# Side-chain substitutions in a minibinder against a DUF433 protein

The target was a DUF433 domain-containing protein from Cyanobacteriota.

Target sequence: MGLVLKQEKPPLHADETGAVRVGQTRVLLETVVRAFQDGAPPEAIVQSYATLSLSDVYNAIGYYLRHRDAVETYLTQREQLAEAVEQRLDSVQSNLSSIRSRLLAQQNQ

Starting binder: MSDLEIAIRGYVRGYVQLMRETGDEEELDVYYAKFEYFMEKVAKIQGLPLEDLLDRFDEIYEEMTQ

The predicted pose of the binder on its target:
């Protein structure tokens, strides 16, 4: 009885809006990839997003690393749309930028 | 009112406004993703459960839309 090596699809699926999610969860691919780019190990990502399996996080990151151009294009397009939306809502969200800066400058020591 | 509460309320106002203006599912999705990303960073910095911050969004949303 030896180890049988199976072909596996990445644990990613697109929903009806085209958003790519990880495993059988609603967690977005950009959420996992951005956390990874910020230096979070897969184990920390799972602690933040309890519905994710550790294997799915590792596989999502592996997919990103193997397909950087395609994933980076996807992430850029979504970030550009998000920025355009935020600009349209700027008058509703006055002072949010300074509040965000203060919150991110705080350290849990 | 704390800076965190003010920030979450600001995102909820933006979300409600976006829903009323277009109701575009892709726009709502990418906007919420920005909120979630910001909350993830705040949760780690302040040692708070991310789920509590996301739940707070929903609570304020219900409050604003009643």

All structures and outcomes here were computed by a predictive model, and none was confirmed by experiment.

## 1. Val30, Glu40 and Gln46

The binder with glutamate in place of Val30, isoleucine in place of Glu40 and leucine in place of Gln46 scored below the starting design. Val30 had nestled against the target's Arg78, Leu81 and Ala82. Glutamate formed a salt bridge with Arg78 but lost Ala82 and approached the target's own Glu30, where repulsion may have outweighed the gain. Leu46 also gave up a hydrogen bond to target Gln106.

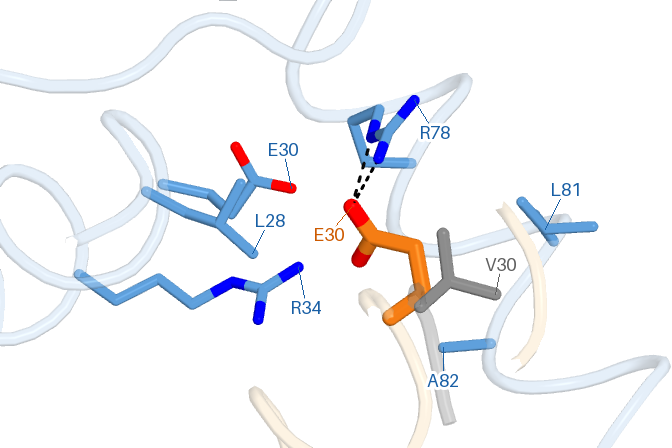
Glutamate (orange) in place of Val30 (gray), with target residues including Glu30, Arg78 and Leu81 in blue. These views use one predicted model apiece and draw its polar contacts as dashes; the text goes by what most predictions agree on, which may be fewer bonds.

## 2. Arg13, Glu25 and Lys44

Valine in place of Arg13, aspartate in place of Glu25 and glutamine in place of Lys44 were together predicted to be neutral. Hydrogen bonds to the target's Val92 backbone and Ser48 disappeared, while Asp25 settled against target Thr17. Either those bonds contributed little or the new packing made up for them.

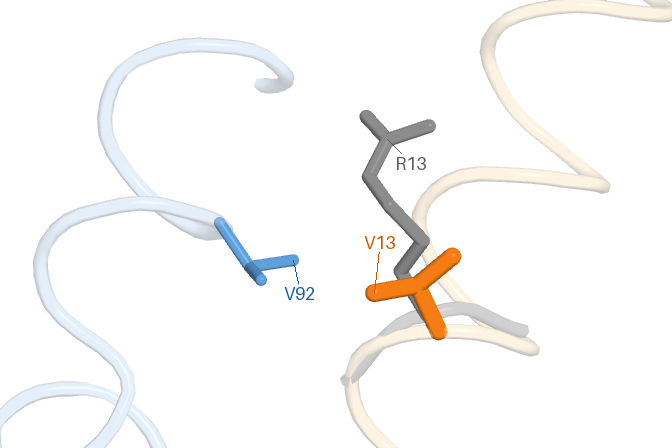
Valine in place of Arg13, with target Val92.

## 3. Glu25 and Ile45

With histidine in place of Glu25 and asparagine in place of Ile45, the variant scored about level with the start, which remained the running best. Position 25 still only grazed target Thr17. Asn45 exchanged packing against the target's Leu104, Gln106 and Gln107 for hydrogen bonds to the backbone of Leu104 and Asn108, apparently an even trade.

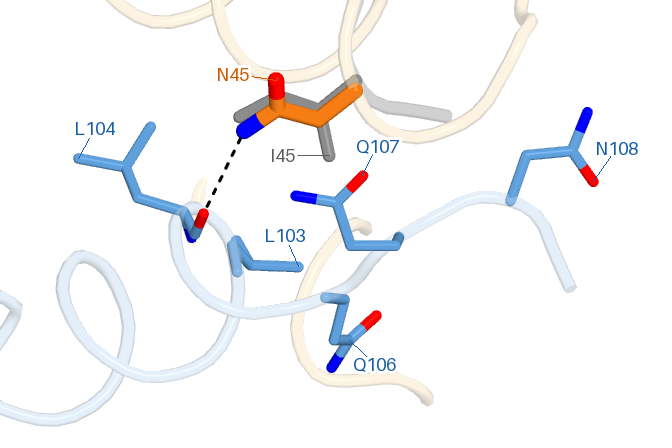
Asparagine in place of Ile45, with target Leu104, Gln106, Gln107 and Asn108.

## 4. Ile6, Lys34 and Tyr37

Methionine in place of Ile6, arginine in place of Lys34 and isoleucine in place of Tyr37 came out ahead in the prediction and were carried forward. The contacts offered little explanation. Arg34 kept the salt bridge to target Glu86 but not to Glu79, Ile37 lost a hydrogen bond to target Asp38, and Met6 only brushed target Ile99. Binder Ala33 did gain contact with target Glu30, so removing the bulky tyrosine may have let the second helix sit closer.

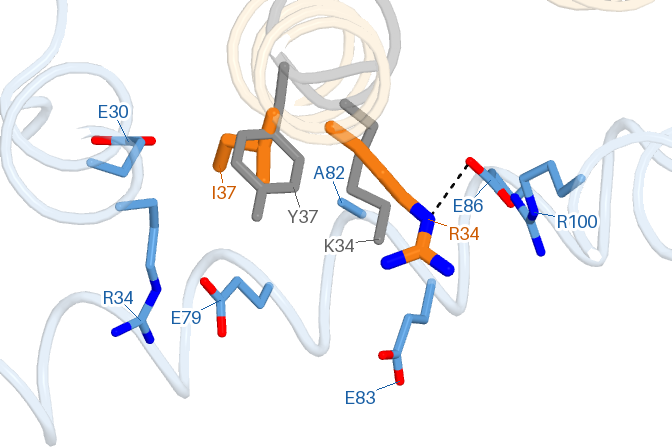
Arginine in place of Lys34 and isoleucine in place of Tyr37, with target residues including Glu30, Arg34 and Glu86.

## 5. Gln17, Arg34 and Phe38

The combination of phenylalanine in place of Gln17, histidine in place of Arg34 and arginine in place of Phe38 was computed to be unfavorable. Phe17 kept the same neighbors, but His34 lost the salt bridge to target Glu86. Arg38 took over that pairing, leaving the target's Leu103 and Leu104 and putting a positive charge beside its Arg100, probably a poor exchange.

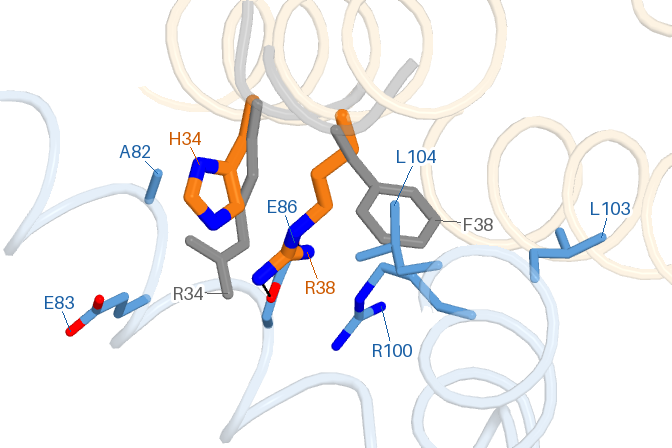
Histidine in place of Arg34 and arginine in place of Phe38, with target Glu86, Arg100, Leu103 and Leu104.

## 6. Leu4 and Ile45

Methionine in place of Leu4 and valine in place of Ile45 left the prediction essentially unchanged and were not kept. The longer Met4 reached target Leu103, while the shorter Val45 retained target Gln107 but withdrew from Leu104 and Gln106. The two effects may have canceled.

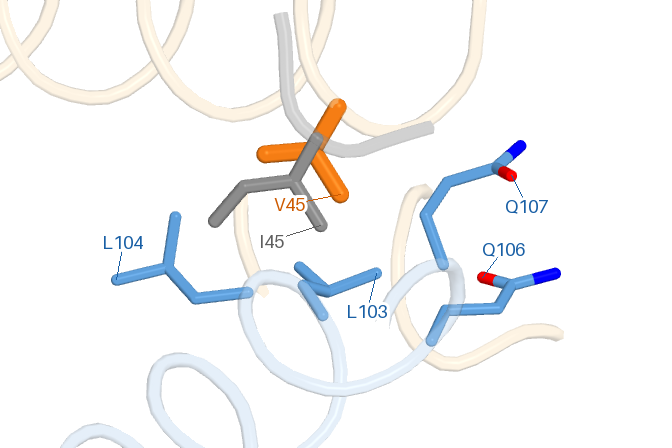
Valine in place of Ile45, with target Leu103, Leu104, Gln106 and Gln107.

## 7. Gly10 and Glu51

Leucine in place of Gly10, together with isoleucine in place of Glu51, was predicted to be beneficial, and this variant became the running best. Glycine had hardly met the target. Leu10 lay against the target's Asn95 and Leu96 and made a backbone hydrogen bond to Gln93, while binder Tyr11 gained a hydrogen bond to target Glu86. Ile51 only skimmed the surface, so filling the space at position 10 seemed the likelier cause, though it was not tested alone.

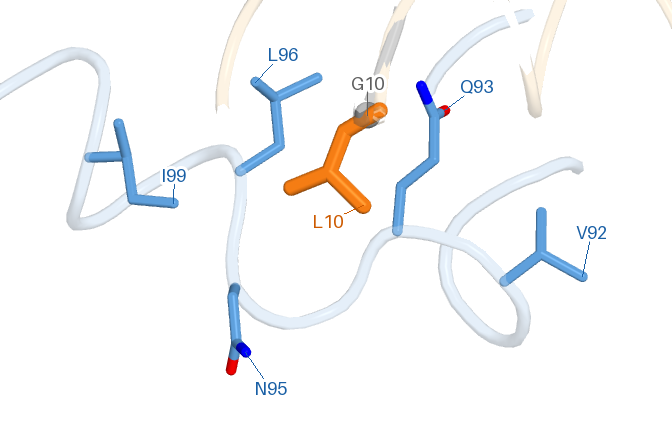
Leucine in place of Gly10, with target Gln93, Asn95 and Leu96.

## 8. Asp3, Gly14 and Lys41

A variant carrying isoleucine in place of Asp3, aspartate in place of Gly14 and tyrosine in place of Lys41 scored far below the running best. Ile3 lost the salt bridge to target Arg102 and contact with Ile99, and Asp14 brought a negative charge close to target Asp90. Tyr41 rested on target Leu104 as lysine had, which made the first two substitutions the more obvious suspects.

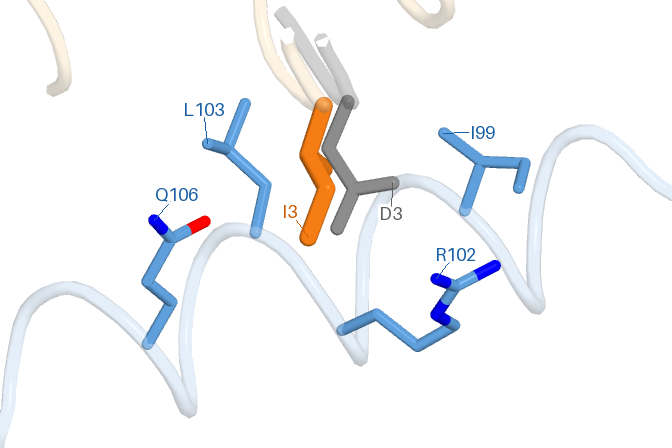
Isoleucine in place of Asp3, with target Ile99, Arg102 and Leu103.

## 9. Glu27 and Phe38

Lysine in place of Glu27 and methionine in place of Phe38 were predicted to be strongly deleterious as a pair. Met38 touched the same target residues as phenylalanine. The charge reversal at position 27, however, broke a salt bridge to target Arg88, a plausible source of the damage even though binder Glu21 paired with that arginine instead.

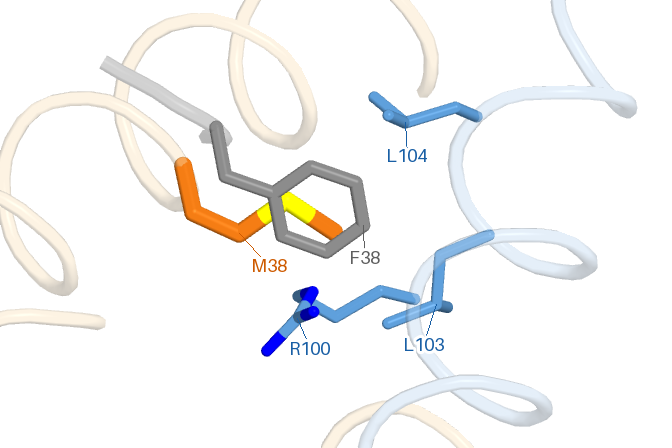
Methionine in place of Phe38, with target Arg100, Leu103 and Leu104.

## 10. Glu27 and Leu54

With leucine in place of Glu27 and proline in place of Leu54, the binder came out far behind in the prediction. Leu27 lay against the target's Leu81 and Val85 but could not pair with Arg88, which again turned to binder Glu21. Pro54 lost contact with target Tyr49 and, lacking a backbone amide hydrogen, may also have disrupted the third helix.

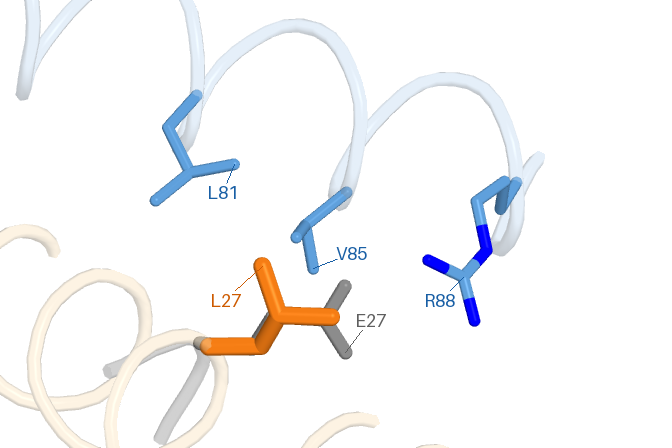
Leucine in place of Glu27, with target Leu81, Val85 and Arg88.

## 11. Leu10, Glu36 and Gln46

Phenylalanine in place of Leu10, arginine in place of Glu36 and leucine in place of Gln46 scored below the running best. The ring reached further than leucine, adding the target's Val92 and Ile99. Meanwhile, position 36 switched its hydrogen bond from target Thr31 to Tyr49, Leu46 lost the bond to target Gln106, and binder Val30 and Ala33 each lost some packing. Broader contact on the first helix may have come with a poorer fit along the second.

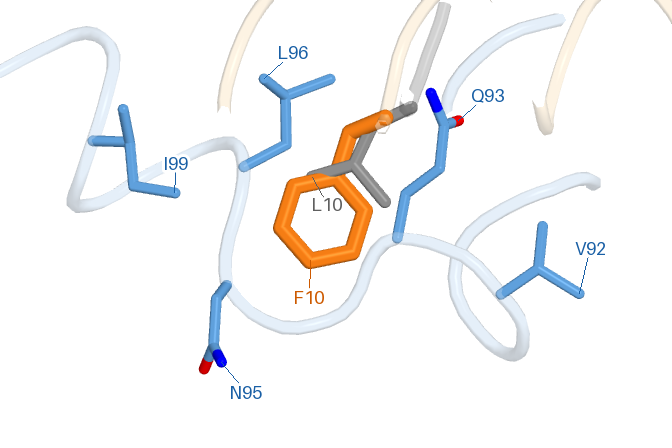
Phenylalanine in place of Leu10, with target Val92, Gln93, Asn95, Leu96 and Ile99.

## 12. Leu10, Leu18 and Glu36

Putting glycine in place of Leu10, isoleucine in place of Leu18 and leucine in place of Glu36 was computed to be highly unfavorable. None of the new residues held a consistent contact. Packing against the target's Asn95, Leu96 and Val85 vanished at these positions, as did hydrogen bonds to its Gln93 and Thr31. This fitted a need for a side chain at position 10 without isolating it.

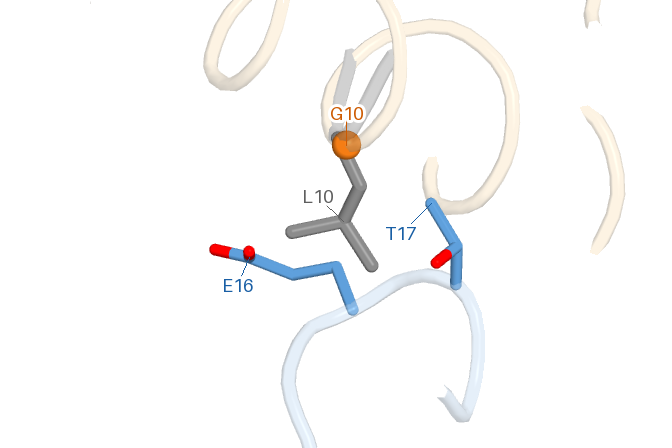
Glycine in place of Leu10, with the old binder laid onto the new pose and target Glu16 and Thr17 drawn.

## 13. Leu4 and Leu10

Valine in place of Leu4 and methionine in place of Leu10 were predicted to be neutral, so the running best stood. Val4 touched target Leu103. Met10 dropped the hydrogen bond to target Gln93 but still covered Asn95 and Leu96, suggesting that another nonpolar side chain of similar size could do leucine's job.

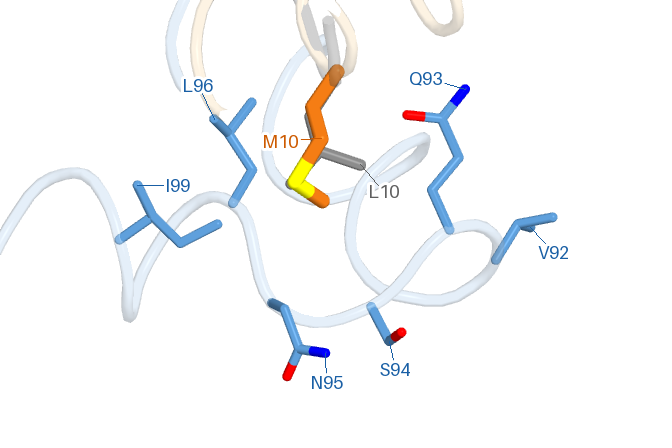
Methionine in place of Leu10, with target Gln93, Asn95 and Leu96.

## 14. Glu26 and Lys41

The variant with glutamine in place of Glu26 and arginine in place of Lys41 scored above the running best and replaced it. Whereas Lys41 had leaned on target Leu104, Arg41 formed a salt bridge with target Asp38, a natural partner for its guanidinium group. Gln26 stayed against target Leu81 while shedding a negative charge. The salt bridge was the most visible gain, but either substitution could have contributed.

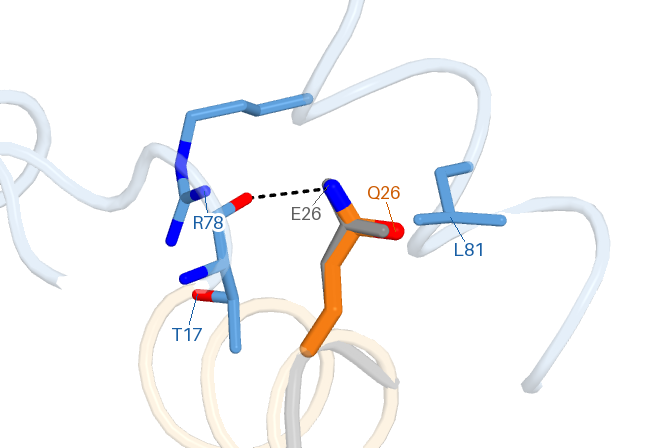
Glutamine in place of Glu26, with target Thr17, Arg78 and Leu81.

## 15. Glu21 and Phe38

Tryptophan in place of Glu21 and aspartate in place of Phe38 came out about even in the prediction and were not adopted. Glu21 had lacked a lasting contact, whereas tryptophan spread over the target's Arg88, Leu89 and Val92. The binder's Asp38 left the target's Leu103 and Leu104 but formed a salt bridge with Arg100, and binder Tyr11 lost its bond to target Glu86. Gains and losses seemed to balance.

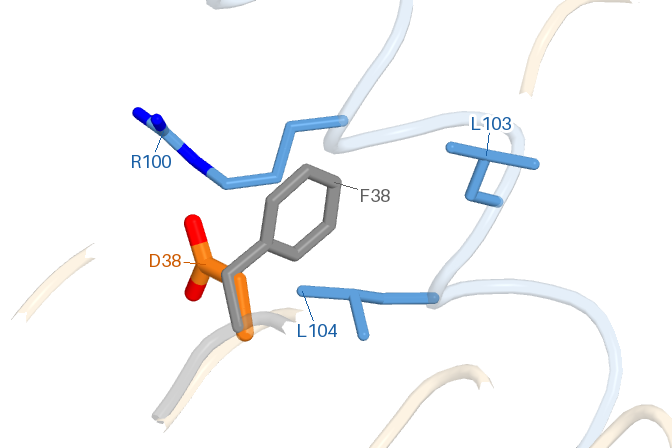
Aspartate in place of Phe38, with target Arg100, Leu103 and Leu104.

## 16. Arg13 and Gln46

Serine in place of Arg13 with lysine in place of Gln46 was computed to be unfavorable. Position 13 made only glancing contact before and after, and Lys46 actually gained a hydrogen bond to target Gln106. The contacts did not explain this result.

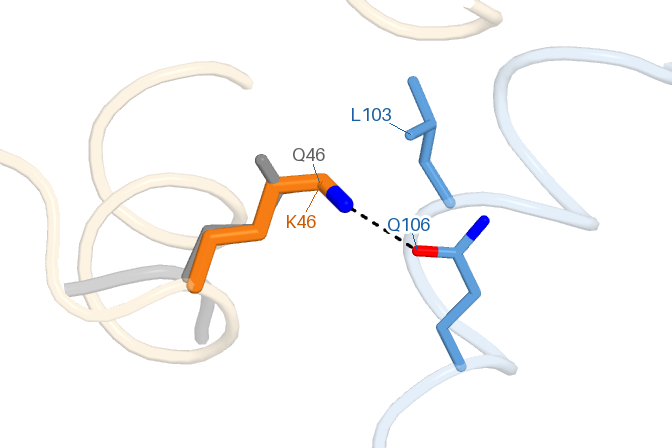
Lysine in place of Gln46, with target Leu103 and Gln106.

## 17. Glu25 and Leu54

Lysine in place of both Glu25 and Leu54 was predicted to be deleterious. Lys25 removed a like-charge pairing with target Asp15 and formed a salt bridge with Glu16, though it no longer rested on Thr17. Lys54 largely lost leucine's contact with target Tyr49, and that nonpolar packing may have mattered more than the improved charge match.

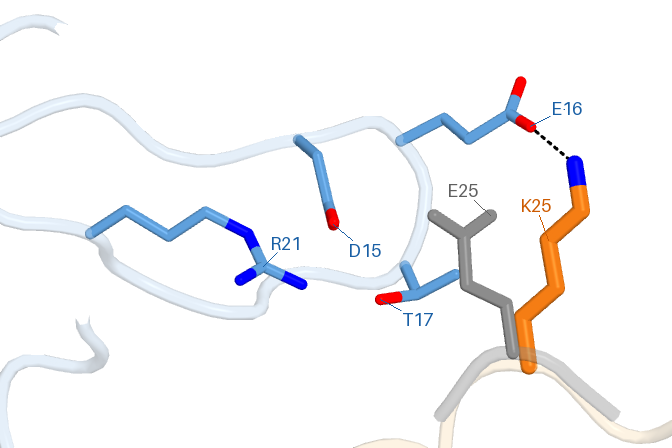
Lysine in place of Glu25, with target Asp15, Glu16, Thr17 and Arg21.

## What the predictions favored

Variant 14 was the overall best and scored far above the start. It combined Met6, Arg34 and Ile37 from variant 4 and Leu10 and Ile51 from variant 7 with its own Gln26 and Arg41.

Final binder: MSDLEMAIRLYVRGYVQLMRETGDEQELDVYYARFEIFMERVAKIQGLPLIDLLDRFDEIYEEMTQ

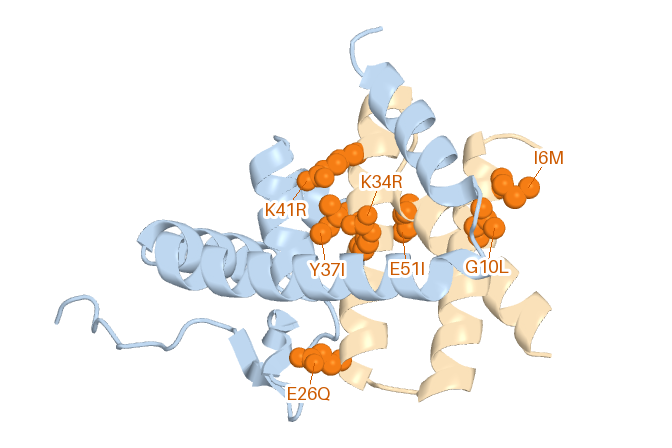
The final complex, with the target pale blue, the binder pale orange and side chains that differ from the start as orange spheres.

Because substitutions always came in groups, the preferences at single positions remained inferences. The predictions favored nonpolar side chains along the target's helical surface: leucine or methionine at binder position 10 against target Leu96, Leu18 and Tyr31 against target Val85, and Val30 against target Leu81 and Ala82. On the binder's third helix, Leu50 and Leu54 covered target Tyr49. Phe38 lay on the target's Leu103 and Leu104, although aspartate was tolerated there alongside Trp21. Binder positions 4 and 45 also accepted alternatives.

Around this packing, the predictions favored complementary charges. The binder's acidic Asp3, Glu27 and Asp29 met the target's Arg102, Arg88 and Arg21, respectively, and its Arg34 and Arg41 met the target's Glu86 and Asp38. Binder Glu36 added a hydrogen bond to target Thr31.

The predictions argued against removing the binder's acids at positions 3, 27 or 36, and against adding charges beside like ones at 14, 30 or 38. They also disfavored variants with glycine at 10, leucine or lysine at 46, or proline or lysine in place of Leu54.